Student: The target is the tail terminator from Caudoviricetes: MTVQIIVPNDAEQAVIDELEARGYADAATIIPETKPQLFFRVLSVGGTQRDLVTDTPTMTIETFATLESTASQTANLVVGLLQAAARSGRMGGVPCYGLQVVSLPQNYPLPSVPTHKRYITTIAPALRRAVVNL

The starting antibody Fv, numbered sequentially along each chain, is: VH: QVQLVQSGAEVKKPGASVKVSCKASGYTSEFSRTNWMRQAPGQGLEWMGWIKLLDRRTTYADKFQGRVTFTLDTSISTAYMELSRLRSDDTAVYYCARNNGGDGSGKLEYWGQGTLVTVSS VL: DVVMTQSPLSLPVTLGQPASISCRSSQSLLNLNGNNFLHWYLQKPGQSPQLLIYLASNRYSGVPDRFSGSGSGTDFTLKISRVEAEDVGVYYCMQFLGIRYTFGQGTKLEIK

Structure prediction before any mutation:
Amino acid sequence: MTVQIIVPNDAEQAVIDELEARGYADAATIIPETKPQLFFRVLSVGGTQRDLVTDTPTMTIETFATLESTASQTANLVVGLLQAAARSGRMGGVPCYGLQVVSLPQNYPLPSVPTHKRYITTIAPALRRAVVNL
Amino acid sequence: QVQLVQSGAEVKKPGASVKVSCKASGYTSEFSRTNWMRQAPGQGLEWMGWIKLLDRRTTYADKFQGRVTFTLDTSISTAYMELSRLRSDDTAVYYCARNNGGDGSGKLEYWGQGTLVTVSS
Amino acid sequence: DVVMTQSPLSLPVTLGQPASISCRSSQSLLNLNGNNFLHWYLQKPGQSPQLLIYLASNRYSGVPDRFSGSGSGTDFTLKISRVEAEDVGVYYCMQFLGIRYTFGQGTKLEIK
């Protein structure tokens, strides 16, 4: 007997996939031990269910770079790139129906990573849920 | 400089599974992905998927979804590709290759020597 | 799904003469930063593929300057200004737009 359920999609992977598609391949959900000059941490930090088939996860995107100008400029580009992805109807491989920019990039150093400057962006994409057969 | 050394040739019967290893030596970025490709005799290269070193996330090409599994053993710097329910048309040389993390291009700089897998009754 | 189409599939060339290989993508490979996510590889007889050109036009370290890449969007060209004996093999273009890779069918270059 097969049961069909509708579950949240992997929002972290959707955003990471979109960054990778735009040439920002050093993105993950963790901070690596060996840190490149530019990298990203993408975290889902909650959000809400919009309807039976759509969620609005709240996501943080941390842009880390050894040069502050790189961190700032890249964070601003990422906002624009993710807005463009939402306008195209997809975030990575996931249907996306819109994007709220909850917070423009904030200059917010991370003391445990003193070699890099950090800008934090908060977004809420509207993402289609996944269908799973059990 | 990274060198990728793969396991040796294998002969399998239809319906069996094969597991090919790819051992890395030298520097490897944690953002590296180990890609797997195959090349049937006289044919072109075909991408099978990748596994990311840092978090073990995987992507499989649609053709192989459900038959292929990528794993890592980071203690010995080795990636594995396991292909199940083998058919005669899975006879090919299987390659691992790594893209360079840090520049986002996806270029495959380092390739293993290839592993011939022969599937015959 | 991005489809990569190479032409010609077979390319006999006289030593010292130029060669040109075309690669066409079913989707634009140009991103917002102006980079074309297309790479060229050479597989010499009996060897693993080796990277020649990345991001459409950049020669990889150690690649002779007789190799050049050009093109943008959907149409790309690899040129060899003067073919040498060591250039024999199969040339592949490869796209990376996002998370999935696609190779062209390959172009076999031979000395006639």
């Amino acid at each position: 007997m097969t049961v069909q359920i509708i579950v949240p999609n992997d929002a972290e992977q959707a955003v990471i996939d979109e960054l990778e598609a735009r040439g920002y391949a050093d993105a993950a959900t963790i901070i690596p031990e060996t840190k490149p000059q530019l990298f990203f941490r993408v975290l889902s930090v909650g959000g809400t269910q919009r309807d039976l088939v759509t969620d609005t996860p709240t996501m943080t995107i941390e842009t880390f770079a050894t040069l502050e100008s790189t961190a700032s400029q890249t964070a601003n580009l990422v906002v624009g790139l993710l807005q463009a992805a939402a306008r195209s109807g997809r975030m990575g491989g996931v249907p996306c129906y819109g994007l709220q920019v909850v917070s423009l990039p904030q200059n917010y150093p991370l003391p445990s990573v003193p070699t890099h400057k950090r800008y934090i962006t908060t977004i809420a994409p509207a993402l289609r849920r996944a269908v799973v057969n059990l | 400089q990274v060198q990728l050394v793969q396991s040796g040739a294998e002969v399998k019967k239809p319906g069996a599974s094969v597991k090919v290893s790819c051992k890395a030596s030298g520097y490897t970025s944690e953002f590296s992905r180990t890609n797997w490709m195959r090349q049937a005799p006289g044919q072109g290269l075909e991408w099978m998927g990748w596994i990311k070193l840092l978090d073990r996330r995987t992507t499989y090409a649609d053709k192989f979804q459900g038959r292929v599994t990528f794993t890592l053993d980071t203690s010995i710097s080795t990636a594995y590709m396991e292909l199940s329910r083998l058919r005669s048309d899975d006879t090919a040389v299987y390659y691992c290759a790594r893209n360079n993390g840090g520049d986002g291009s996806g270029k495959l700089e380092y390739w293993g020597q290839g592993t011939l897998v022969t599937v015959s009754s | 799904d991005v489809v990569m189409t190479q032409s010609p599939l077979s390319l006999p060339v006289t030593l010292g003469q130029p060669a040109s290989i075309s690669c066409r993508s079913s989707q634009s490979l140009l991103n917002l930063n102006g980079n074309n996510f297309l790479h060229w590889y050479l597989q010499k007889p009996g060897q693993s593929p080796q990277l020649l050109i990345y991001l459409a036009s950049n020669r990889y370290s150690g690649v002779p300057d007789r190799f050049s890449g050009s093109g943008s969007g959907t149409d790309f060209t690899l040129k060899i200004s003067r073919v040498e004996a060591e250039d024999v093999g199969v040339y592949y273009c490869m796209q990376f737009l996002g998370i999935r890779y696609t190779f062209g069918q390959g172009t076999k270059l031979e000395i006639k």

Tutor: Every structure and outcome here is inferred from a model's prediction and scoring of the interface, rather than measured.

Student: The first step pairs heavy-chain S29P and E30D in CDR-H1. S29 has no stable contact, while E30 lies against target P32 and E33 and hydrogen-bonds to the E33 and T34 backbone. What happens?

Tutor: Predicted binding is improved, and both swaps are kept. Both new residues only graze the target, while light-chain I99 gains contact with target E20 and A21. Shorter aspartate may ease repulsion from target E33, and proline may stiffen the loop, but their effects cannot be separated.

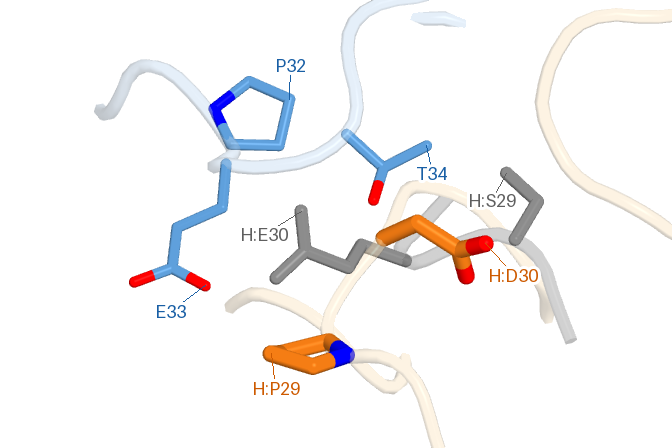
Heavy-chain S29P and E30D near target P32, E33 and T34, with old side chains gray, new ones orange and target residues blue. In every panel, a dashed line is a polar contact in that particular model; the text counts only contacts that most of the models share.

Student: Light-chain L32, in CDR-L1, rests on target L81. What about L32G?

Tutor: It underperforms in silico against the best design so far, so leucine stays. Glycine makes no lasting contact, probably leaving that hydrophobic helix surface uncovered.

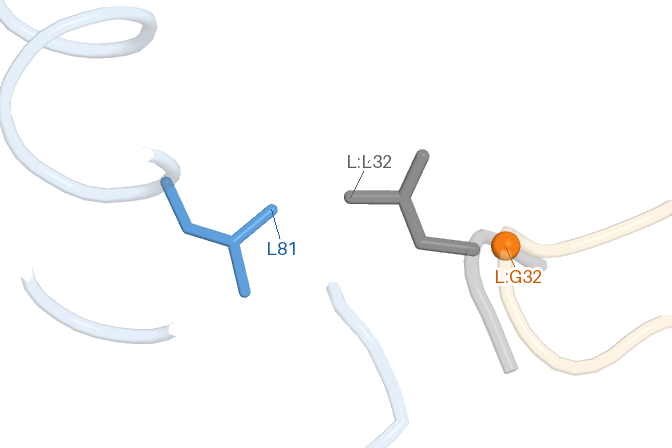
Light-chain L32G beside target L81.

Student: Heavy-chain K52, in CDR-H2, forms a salt bridge with target E20 and a hydrogen bond to the A27 backbone. How does K52R fare?

Tutor: Predicted affinity increases, and the swap carries forward. Arginine keeps the backbone bond but loses the salt bridge. Some contacts elsewhere also go, while light-chain L32 and N33 gain contacts among target Y24, T74 and L77, so the benefit may be indirect.

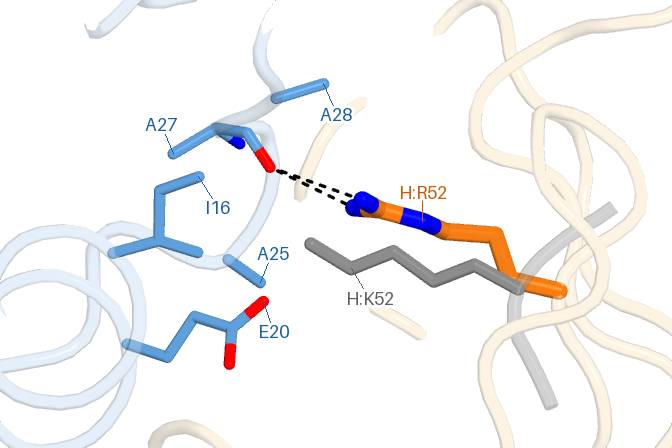
Heavy-chain K52R among target I16, E20, A25, A27 and A28.

Student: In CDR-L3, light-chain F96 sits against target A25, and G98 skims E20, A21, G23 and A25. What do F96I and G98R do together?

Tutor: Predicted binding is essentially unchanged, and neither is adopted. Isoleucine loses the contact, while arginine bonds to the target's A21 backbone but approaches positively charged R22. Gains and losses may cancel.

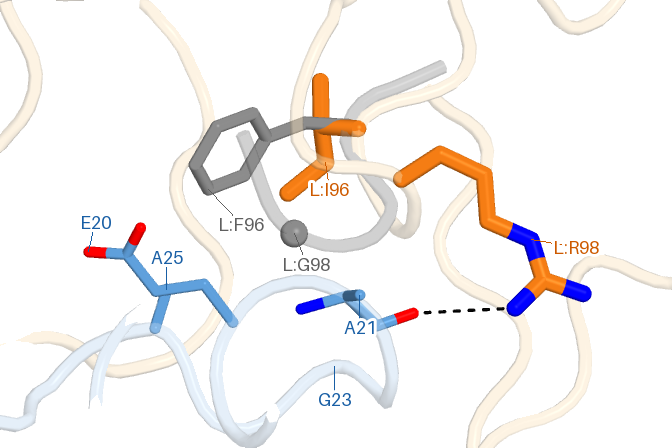
Light-chain F96I and G98R with target E20, A21, G23 and A25.

Student: Nearby, light-chain I99 leans on target E20. What if it becomes polar, with I99N?

Tutor: The two are about level by the score, so isoleucine remains. Asparagine keeps the contact and adds a hydrogen bond to target E20, which perhaps only repays the cost of shedding water.

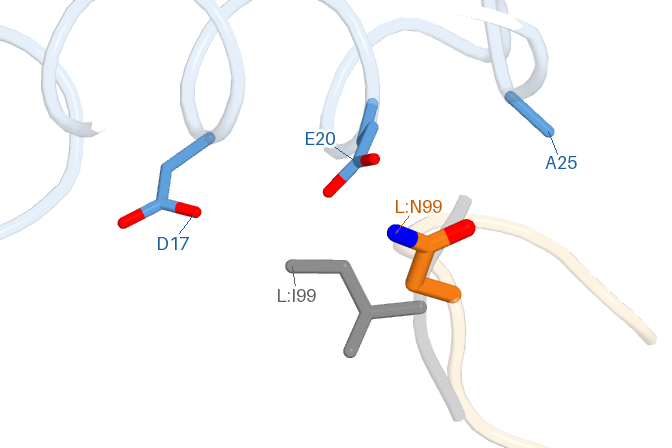
Light-chain I99N near target D17, E20 and A25.

Student: And light-chain I99A, shortening that same isoleucine against target E20?

Tutor: It is superior by the score and becomes the best design so far. Alanine still touches target E20, and light-chain F37 replaces L97 against target G23. Asparagine brings that shift too, so alanine's small size is the likelier advantage.

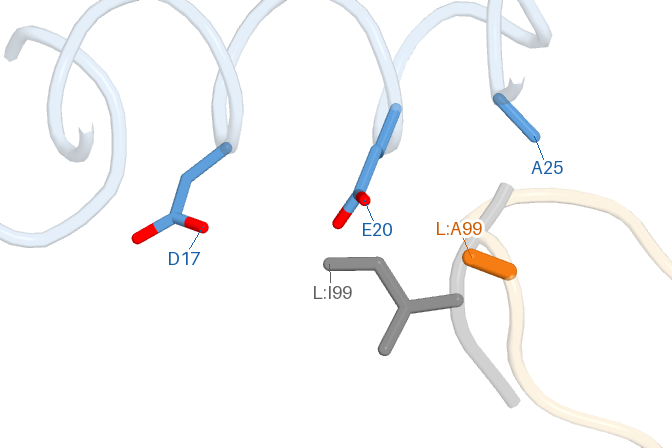
Light-chain I99A near target D17, E20 and A25.

Student: Heavy-chain F31, in CDR-H1, nestles among target D26, A27, A28, P32, P36 and F39. What does F31W do?

Tutor: Predicted affinity decreases, and phenylalanine stays. Tryptophan keeps the other partners but loses target F39, although neighbouring binder residues gain contacts. The larger ring probably fits this hollow less well.

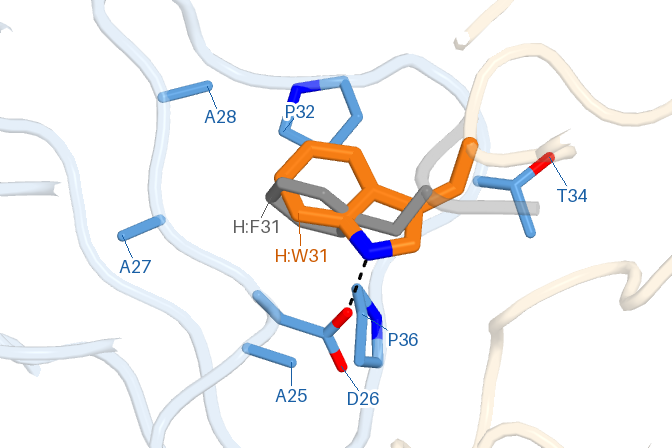
Heavy-chain F31W amid target A25, D26, A27, A28, P32, T34 and P36.

Student: Heavy-chain L54, in CDR-H2, covers target I30 and P32. How about L54D?

Tutor: Predicted binding is sharply reduced, so the swap is dropped. Aspartate merely brushes target I30, and a new salt bridge from heavy-chain R52 to target E20 does not compensate. A charge is probably costly against this nonpolar patch.

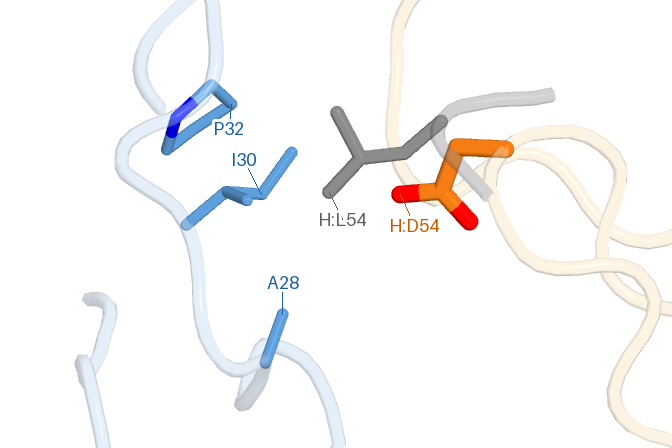
Heavy-chain L54D facing target A28, I30 and P32.

Student: Light-chain L97, in CDR-L3, only grazes target A21, R22 and G23. What comes of L97F?

Tutor: It outperforms in silico and is kept. The ring settles against target R22 and G23, while light-chain N31 and L32 gain contacts with target Y24. A broad, flat side chain seems to reach a surface that leucine hardly covers.

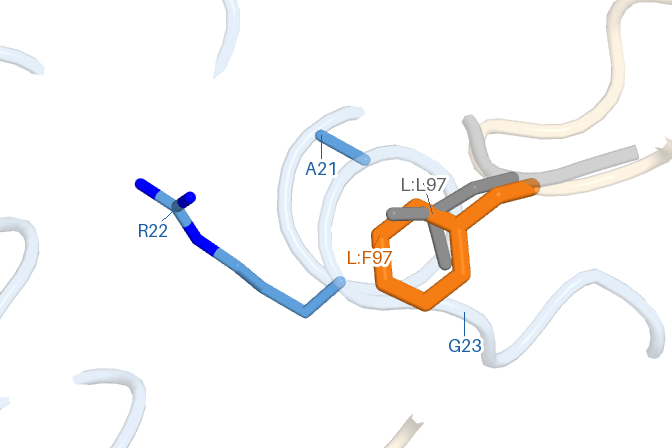
Light-chain L97F beside target A21, R22 and G23.

Student: Heavy-chain P29 now lies against target E33, sharing a backbone hydrogen bond. Light-chain L32 touches target L77 and L81, and its backbone bonds to Y24. What about combining heavy-chain P29S with light-chain L32I?

Tutor: The pair is far inferior by the score and is discarded. Serine loses target E33, while isoleucine keeps both leucines but loses the bond to target Y24. A looser heavy-chain loop, isoleucine's branching near the backbone, or both could be responsible.

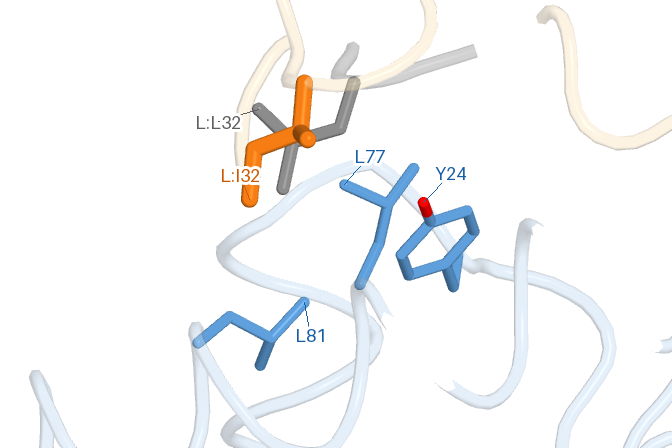
Light-chain L32I with target Y24, L77 and L81.

Student: The next step joins heavy-chain P29F, at that contact with target E33, to light-chain G98A, where glycine shares a backbone hydrogen bond with target E20. What is the result?

Tutor: Predicted binding is reduced, so neither carries forward. Phenylalanine lies on target T34 and K35, and alanine on A21, but both backbone bonds disappear. The new packing may not repay that loss, though neither swap can be singled out.

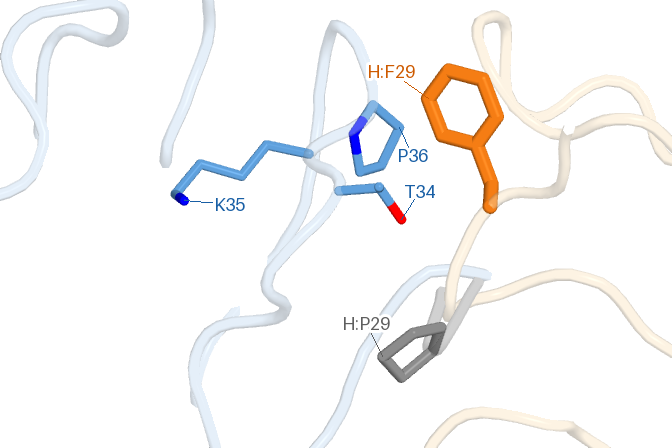
Heavy-chain P29F near target T34, K35 and P36, with the old binder overlaid on the new pose.

Student: Heavy-chain D30 currently rests against target T34. How does D30H compare?

Tutor: It underperforms in silico, and aspartate stays. Histidine meets target P32 and E33 instead, while heavy-chain T28 loses target E33. Glutamate occupies a similar spot in the starting design, so a short side chain may suit this loop better.

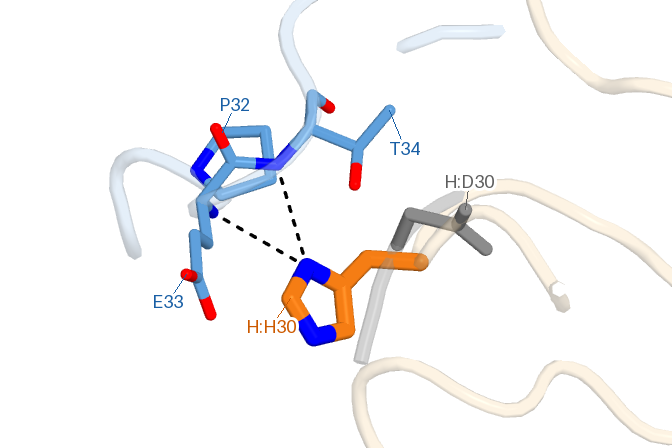
Heavy-chain D30H alongside target P32, E33 and T34.

Student: Heavy-chain R33 forms salt bridges with target E20 and D26 and bonds to the A25 backbone. Heavy-chain G101, in CDR-H3, skims target T34 and P36. What do R33F and G101Y give?

Tutor: Predicted affinity decreases steeply, and both are set aside. Tyrosine lies along target T34, K35 and P36, but phenylalanine scarcely reaches A25. Losing the charge pairing is a plausible cause, although this step does not isolate it.

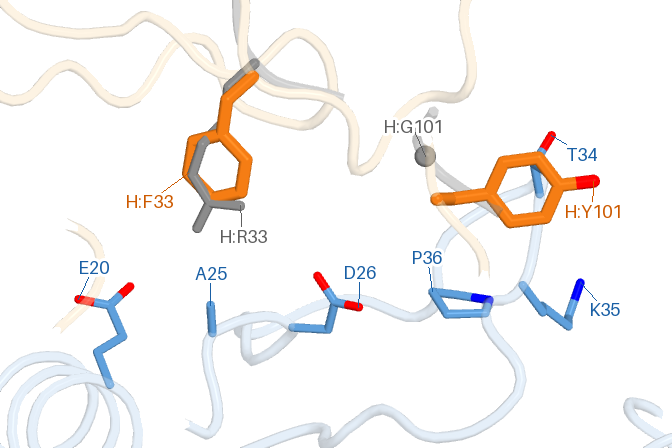
Heavy-chain R33F and G101Y with target E20, A25, D26, T34, K35 and P36.

Student: Light-chain F97 covers target R22 and G23. What happens with F97N?

Tutor: It is far inferior by the score, so the ring remains. Asparagine makes only glancing contact with target E20 and G23, and light-chain N31 loses its hold on target G23. As with leucine, the smaller side chain apparently cannot cover this surface.

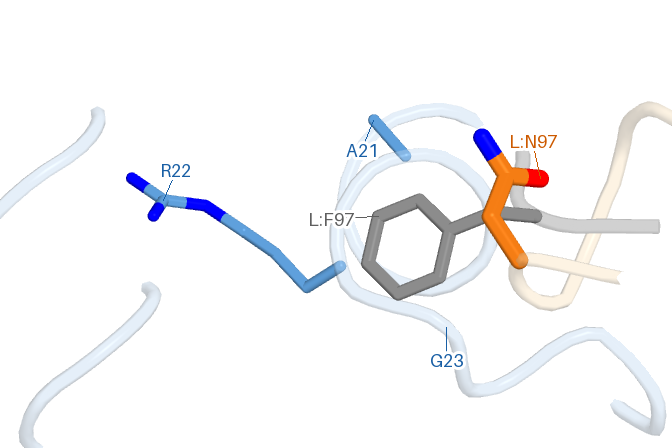
Light-chain F97N beside target A21, R22 and G23.

Student: Back at heavy-chain L54, on target I30 and P32, what does L54P do?

Tutor: Predicted binding is greatly reduced, and leucine is retained. Proline keeps target I30 but, like aspartate, loses P32. Being nonpolar seems insufficient without leucine's reach, and proline may also distort the loop.

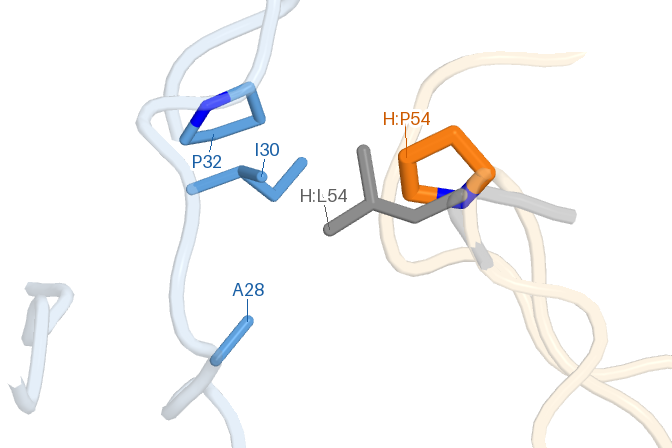
Heavy-chain L54P facing target A28, I30 and P32.

Student: Heavy-chain G102, in CDR-H3, lightly brushes target T34 through Q37. And G102L?

Tutor: Predicted binding is about unchanged, so glycine stays. Leucine's backbone bonds to that of target Q37, but its side chain finds no firm packing, which may explain the lack of benefit.

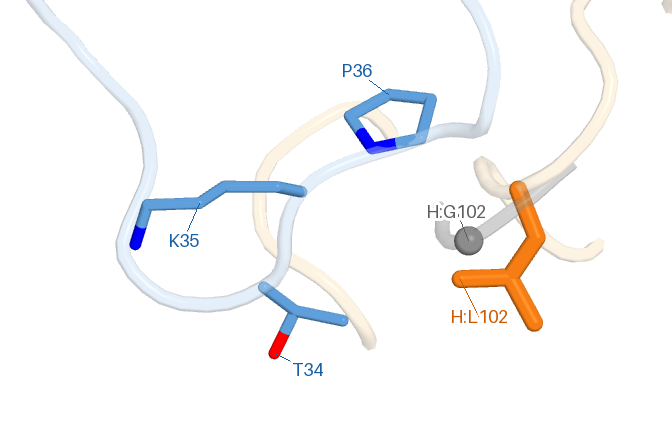
Heavy-chain G102L near target T34, K35 and P36.

Student: Which design is best overall?

Tutor: The one carrying heavy-chain S29P, E30D and K52R with light-chain L97F and I99A. It is far superior to the start by the score, and its interface is confidently predicted: VH: QVQLVQSGAEVKKPGASVKVSCKASGYTPDFSRTNWMRQAPGQGLEWMGWIRLLDRRTTYADKFQGRVTFTLDTSISTAYMELSRLRSDDTAVYYCARNNGGDGSGKLEYWGQGTLVTVSS VL: DVVMTQSPLSLPVTLGQPASISCRSSQSLLNLNGNNFLHWYLQKPGQSPQLLIYLASNRYSGVPDRFSGSGSGTDFTLKISRVEAEDVGVYYCMQFFGARYTFGQGTKLEIK

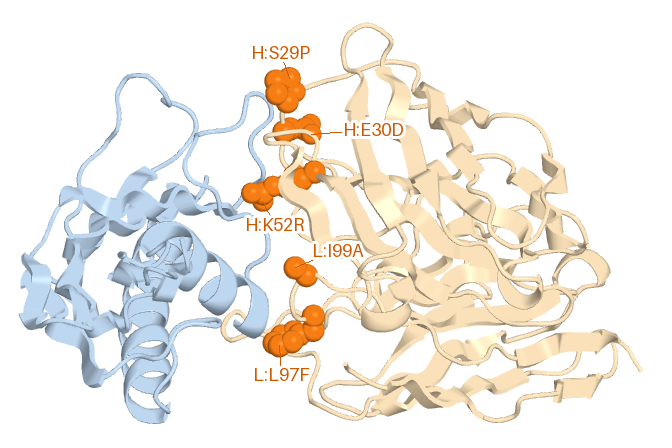
The whole final complex, with the target pale blue, the binder pale orange and side chains that differ from the start as orange spheres.

Student: So what does this target want from a binder?

Tutor: The predictions favor well-fitted hydrophobic groups: heavy-chain F31 reaching target F39, heavy-chain L54 on target I30 and P32, light-chain L32 on target L77 and L81, and light-chain F97 over target R22 and G23. In the modelled interface, heavy-chain R33 and R57 pair with the target's acidic D17, E20 and D26, while heavy-chain R52 bonds to its backbone.

They also favor compact residues at heavy-chain 29 and 30 and light-chain 99, though the evidence for P29 comes only from paired swaps. They argue against aspartate or proline at heavy-chain 54, tryptophan at heavy-chain 31, and trimming light-chain L32 or F97. Added bulk or an extra hydrogen bond does not by itself improve predicted binding.